# Mutations in a nanobody designed against D-dopachrome decarboxylase

The target was D-dopachrome decarboxylase from Dermanyssoidea.

Target sequence: MPLCVLRTNLRHSAFGEDFHRLFSKCVADALNKPHEKVTVVLENEANMSRGGSKESTVWLTIESVGVFSAEKNKQISQTLRAHLRNLILVPENRVVITLRDLPKDELV

Starting nanobody, numbered sequentially along the chain: EVQLLESGGGLVQPGGSLRLSCAASGRDFSELQFAWFRQAPGKERELVSEITIVSLTYYADSVKGRFTISRDNSKNTLYLQMNSLKPEDTAVYYCNAAGLENNKVREYWGQGTLVTVSS

All structures and changes in binding described here were predicted by computation, and none was measured.

1. V54T left computed binding about the same as in the starting design. In CDR2, V54 lay against N86, in a helix of the target. Threonine, similar in shape, kept that contact and added a hydrogen bond to the N86 backbone. The bond may only have repaid the cost of taking a hydroxyl out of water. The starting design remained the running best.

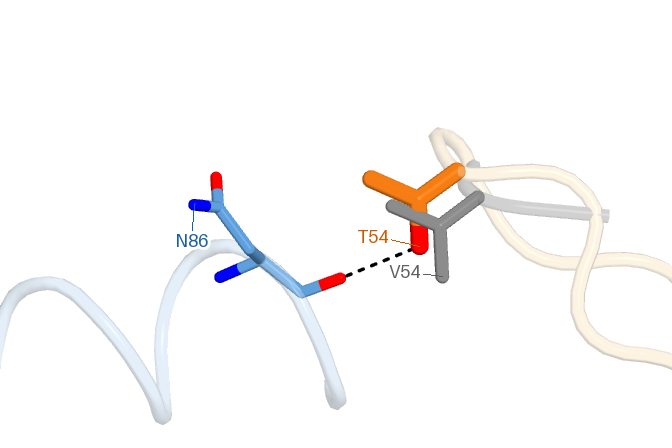
V54T beside target N86, with the old side chain in gray, the new one in orange and target residues in blue. The close-ups each come from a single predicted structure, whose polar contacts are dashed; the description keeps to bonds found in a majority of the models.

2. L100W gave a predicted loss and was not kept. The CDR3 leucine had rested on L89, V90 and P91, a nonpolar stretch of target loop well suited to an aliphatic side chain. The mutant could not be placed reliably on the target, so its contacts were unknown, but the rigid indole may have been too large for the site.

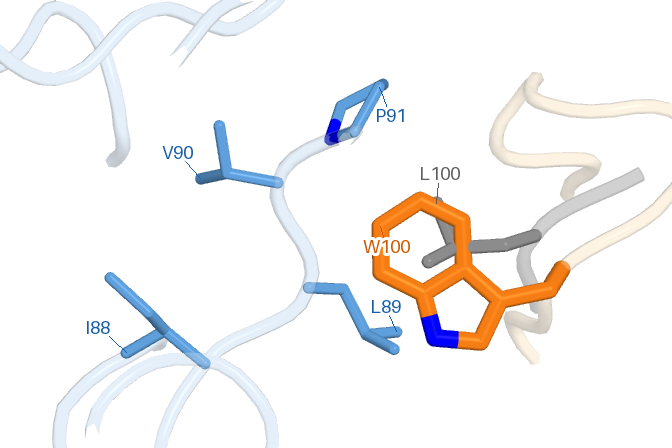
L100W with target residues I88, L89, V90 and P91.

3. K104L ranked lower than the running best and was set aside. The CDR3 lysine had only grazed target E55 and P91, and the position of the mutant on the target was uncertain. A weak attraction to E55 may have been lost, although such sparse contacts did not establish a cause.

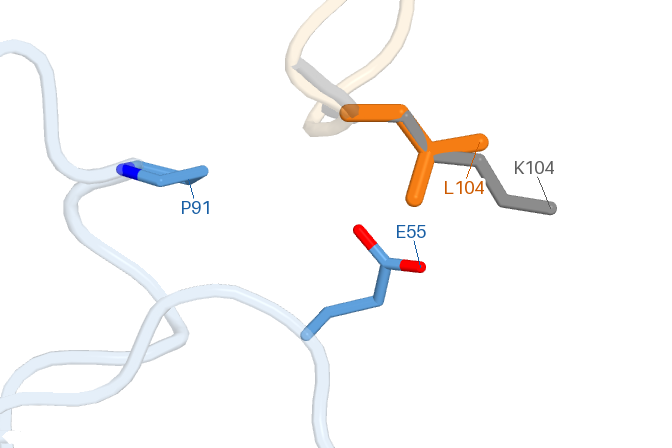
K104L with target residues E55 and P91.

4. With I53R, computed binding went up, and the mutant became the running best. The CDR2 isoleucine had scarcely reached target L89. Arginine lay against that leucine and hydrogen-bonded to the backbone of target R85 and I88, where a helix gives way to a loop. Helix ends often expose carbonyl oxygens, so arginine probably suited this site by offering them donors at the tip of a long, partly nonpolar side chain.

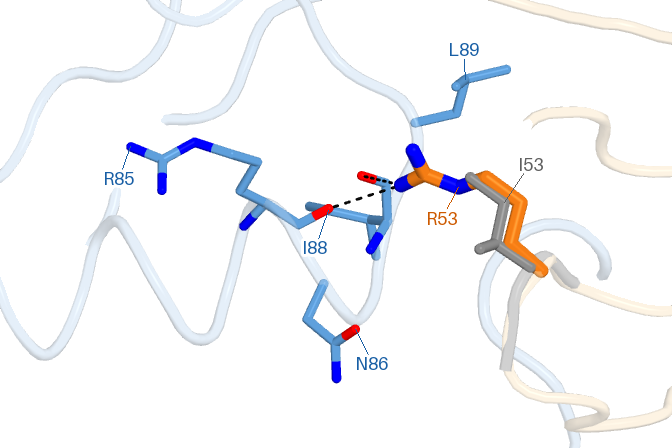
I53R with target residues R85, N86, I88 and L89.

5. T52P and T57V together produced a large predicted loss, and neither was retained. Within CDR2, T52 had lightly touched target A14, F15 and L87, while T57 had made a backbone-to-backbone hydrogen bond with target E17. No dependable arrangement of the mutant complex emerged. Proline may have distorted the loop, and both mutations removed a hydroxyl, but their effects could not be separated.

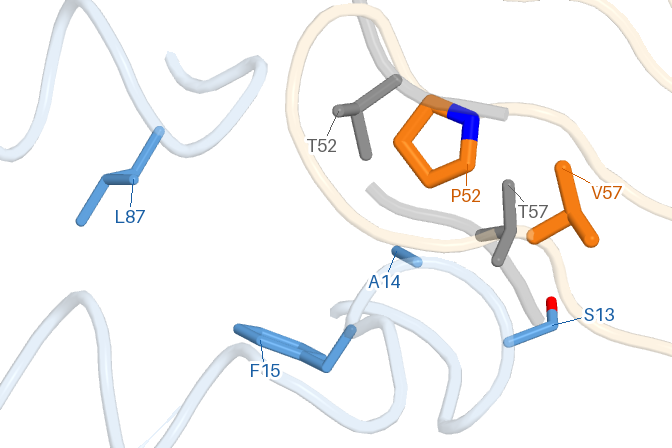
T52P and T57V with target residues S13, A14, F15 and L87.

6. T52Y alone ranked far lower and was discarded. A large aromatic ring replaced the threonine next to target A14, F15 and L87, and the mutant had no well-defined placement. The light contacts of threonine may therefore have marked a confined space with little room to fill.

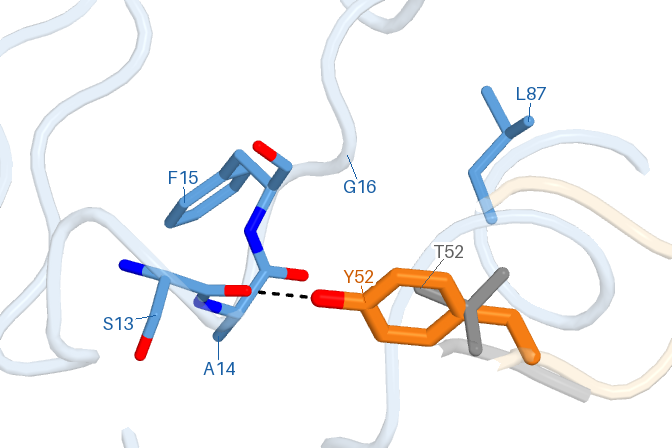
T52Y with target residues S13, A14, F15, G16 and L87.

7. N103E was predicted to be tolerated, with no appreciable change. In the running best, this CDR3 asparagine only brushed target P91 and N93, although it had hydrogen-bonded to N93 in the starting model. Glutamate lay against N93 and formed a hydrogen bond with it. Water probably competed well for such a polar loop contact, leaving little net benefit, and N103 was retained.

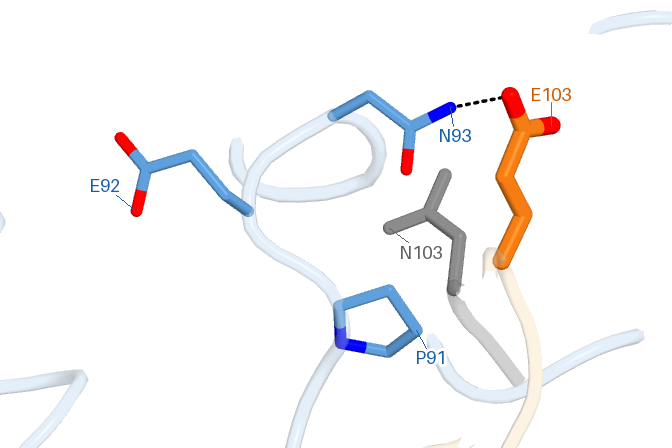
N103E with target residues P91, E92 and N93.

8. T52V made the modelled interaction much weaker and was not adopted. Valine sat more firmly against target A14 than threonine had, and binder Q33 and V105 gained contacts with target L89 and P91, respectively. However, binder R53 lost its hydrogen bond to the target I88 backbone. Since valine and threonine are nearly the same size, bulk was an unlikely cause; the hydroxyl may have helped hold CDR2 in shape.

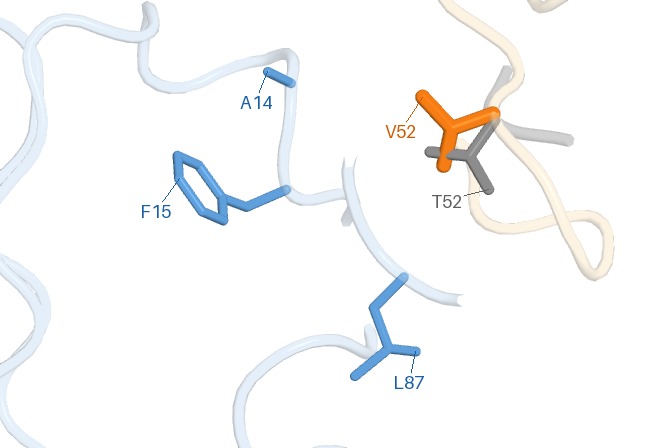
T52V with target residues A14, F15 and L87.

9. Y59L and A98E jointly gave a predicted gain, and both entered the running best. At position 59 in CDR2, tyrosine and leucine alike made only marginal contact with target E17. In CDR3, A98 had just reached target L89, whereas E98 formed a salt bridge with the target loop residue R11, already paired with binder E50. This added charge pairing was the more obvious explanation, but neither mutation was tested alone.

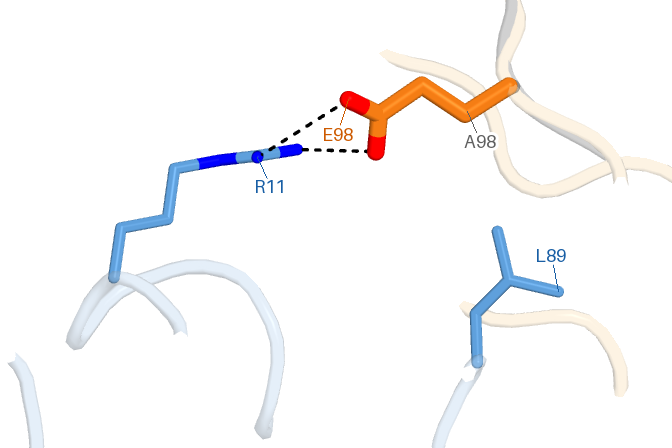
A98E with target residues R11 and L89.

10. Computed binding fell sharply with Y58D, which was dropped. The CDR2 tyrosine had covered H12 and S13 in a target helix. Aspartate kept only the S13 contact and placed a negative charge near target E17. The salt bridge between binder E98 and target R11 also disappeared, although binder Q33 gained contact with target L89. Lost ring surface and charge repulsion probably both contributed.

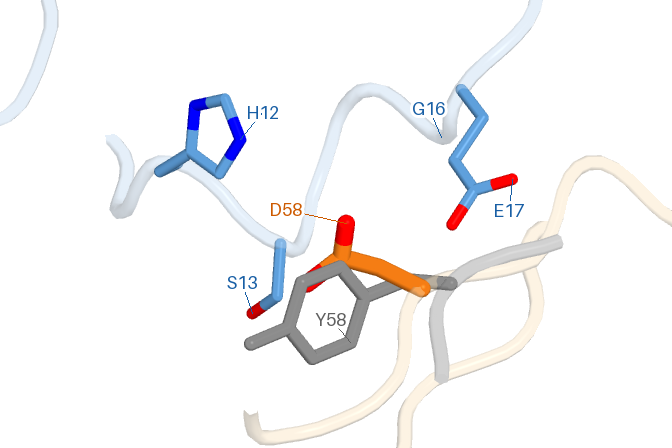
Y58D with target residues H12, S13, G16 and E17.

11. The reversion R53I was predicted to be highly damaging, so arginine stayed. Isoleucine could not replace its hydrogen bonds to the backbone of target R85 and I88, and only skimmed target L89. Together with mutant 4, this supported the value of arginine at this site both with and without L59 and E98 in the binder.

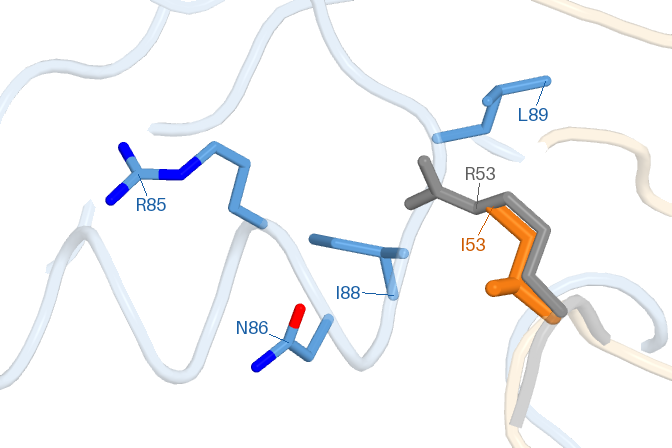
R53I with target residues R85, N86, I88 and L89.

12. T52Y, now made in the running best carrying L59 and E98, ranked far lower and was rejected. As in mutant 6, exchanging the small residue beside target A14, F15 and L87 for a ring left the complex poorly defined. The intervening mutations had evidently not helped to accommodate tyrosine.

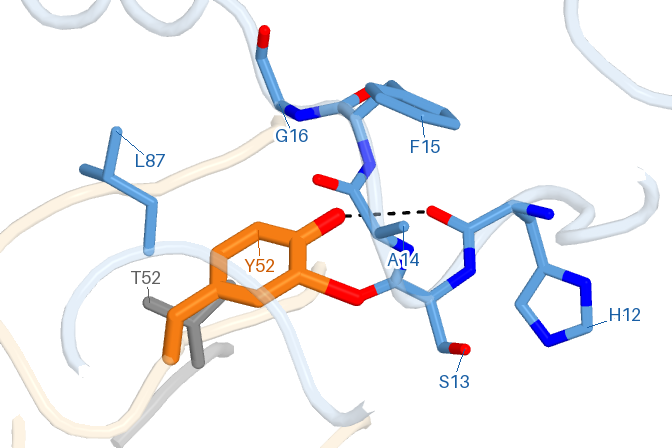
T52Y with target residues H12, S13, A14, F15, G16 and L87.

13. Combining E50Q with L56Y, both in CDR2, caused a large predicted loss, and the running best stood. E50 had formed a salt bridge with target R11 and both touched and hydrogen-bonded to target S13. Neutral glutamine made only a hydrogen bond to the S13 backbone. Y56 kept leucine's contact with target L22 and also reached L87. Elsewhere, binder Q33 gained contact with target L89, but binder R53 lost its bond to the target I88 backbone. The missing charge, the larger ring or both could have been responsible.

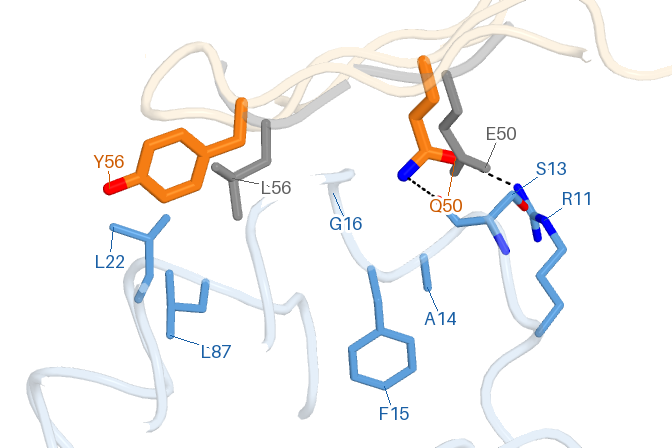
L56Y and E50Q with target residues R11, S13, A14, F15, G16, L22 and L87.

14. For T52L, the modelled interaction became far weaker, and threonine was kept. Leucine pressed against target A14 and F15, and binder Q33 gained contact with target L89, so the contacts alone did not explain the loss. With the valine and tyrosine mutants, the result suggested that position 52 needed both the small size and the polarity of threonine.

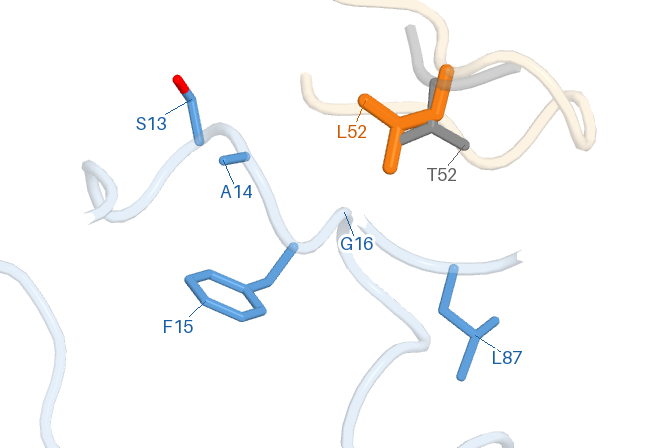
T52L with target residues S13, A14, F15, G16 and L87.

15. The double mutant V54D and Y58F ranked far below the running best and was not carried forward. Valine had lain against target N86 and L87, which aspartate hardly contacted. Phenylalanine preserved tyrosine's contacts with target H12 and S13, and binder N103 moved against target N93. A charge was plausibly harder to accommodate at position 54 than the neutral threonine of mutant 1, but loss of the Y58 hydroxyl could also have mattered.

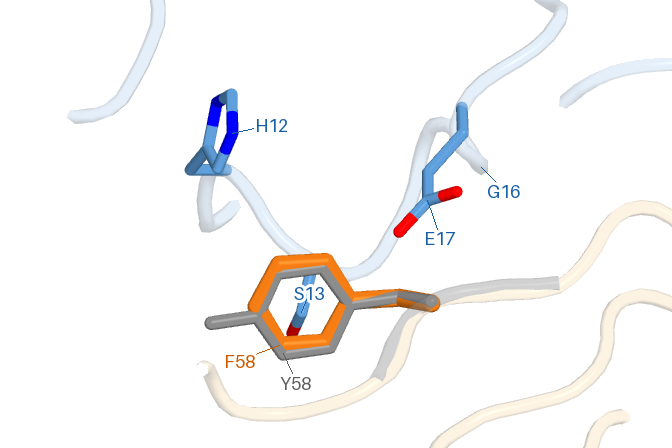
Y58F with target residues H12, S13, G16 and E17.

16. E31D left computed binding essentially unchanged. The CDR1 glutamate had only fleeting contact with target L89, and the shorter aspartate had no consistent partner. Preserving the charge at so peripheral a position probably disturbed little. The running best kept E31.

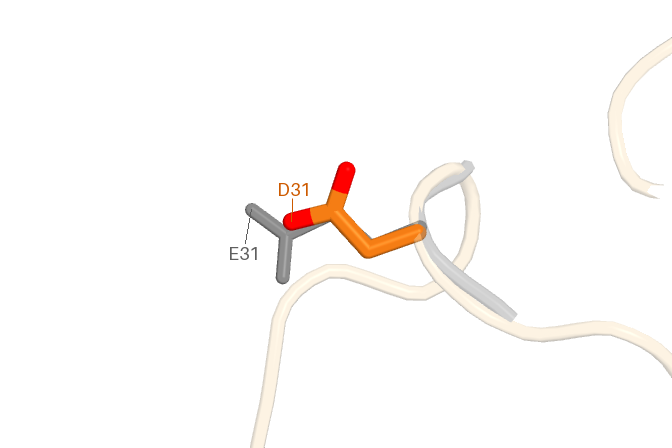
E31D, with no target residue close enough to be drawn.

17. L56W brought a large predicted loss and was not retained. Leucine had rested on target L22, whereas tryptophan spread over target G16, F19, L22 and L87. This largely hydrophobic patch might have seemed suited to a ring, and the wider contacts did not account for the result. The indole may have strained the fit of CDR2, an interpretation also compatible with the tyrosine in mutant 13.

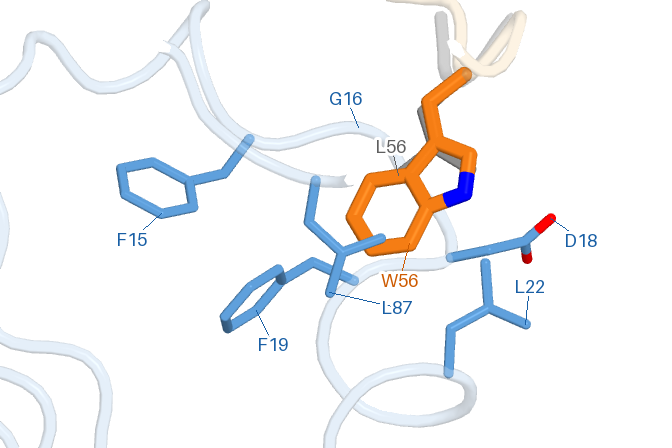
L56W with target residues F15, G16, D18, F19, L22 and L87.

18. With E31W and E50L, computed binding dropped steeply, and both were discarded. W31 made no persistent contact, where glutamate had grazed target L89. L50 gave up the salt bridge to target R11 and the hydrogen bond to target S13, which it now hardly touched. Binder E98 also lost its salt bridge to R11, and binder R53 lost its bond to the target I88 backbone and its contact with L89. Removal of E50 seemed the likelier cause, although W31 could not be excluded.

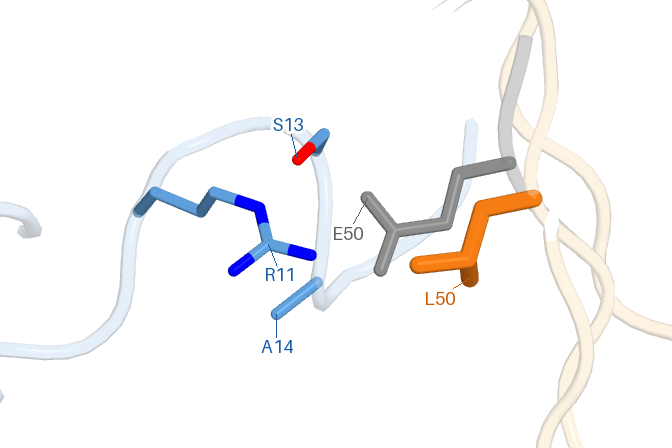
E50L with target residues R11, S13 and A14.

19. N96W was predicted to be advantageous and became the running best. The CDR3 asparagine had made no lasting contact, whereas tryptophan lay against target R11. An indole can shield the aliphatic stem of arginine and attract its cationic tip, either of which may have helped. Binder Q33 also gained a hydrogen bond to the target A14 backbone, and binder E98 came to rest on target L89 as binder V105 left it.

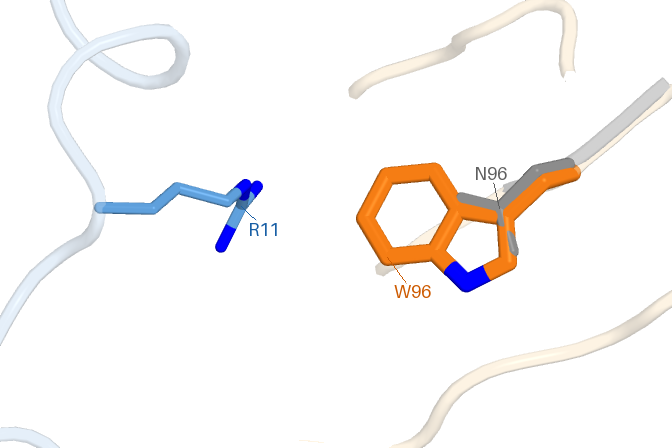
N96W with target residue R11.

Mutant 19 was the best design overall. It carried I53R, Y59L, N96W and A98E, ranked far higher than the starting nanobody and had a confidently predicted interface.

Final sequence: EVQLLESGGGLVQPGGSLRLSCAASGRDFSELQFAWFRQAPGKERELVSEITRVSLTYLADSVKGRFTISRDNSKNTLYLQMNSLKPEDTAVYYCWAEGLENNKVREYWGQGTLVTVSS

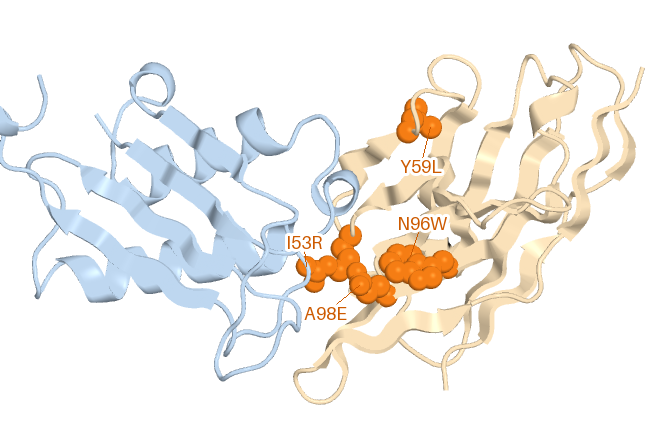
The final complex, with the target in pale blue, the binder in pale orange and side chains that differ from the start as orange spheres.

For this target, the predictions favored a binder that surrounded target R11 with acidic side chains at positions 50 and 98 and an aromatic one at 96, with E50 also hydrogen-bonding to target S13. They favored arginine at binder position 53, reaching the backbone of target R85 and I88. The evidence for R53 and W96 came from single mutations, whereas that for E50 and E98 came from double mutants.

Elsewhere, the models favored keeping the existing fit: leucine at binder position 56 against target F19 and L22, leucine at 100 against target L89 to P91, and tyrosine at 58 over target H12 and S13. Position 52 was best left as threonine, while position 54 accepted either valine or threonine beside target N86. Backbone hydrogen bonds from binder T57 to target E17 and from binder Q33 to target A14 completed these contacts, and positions 31 and 103 tolerated modest polar changes.

The predictions argued against tryptophan at binder positions 56 and 100, bulky or nonpolar replacements at 52, a negative charge at 58 near target E17 and leucine in place of K104. Less conclusively, they also disfavored neutralizing E50 or introducing a charge at 54. Additional contacts were not enough in themselves: enlargement was favored where a side chain reached a chemically complementary partner while leaving the hydrogen bonds and salt bridges around it intact.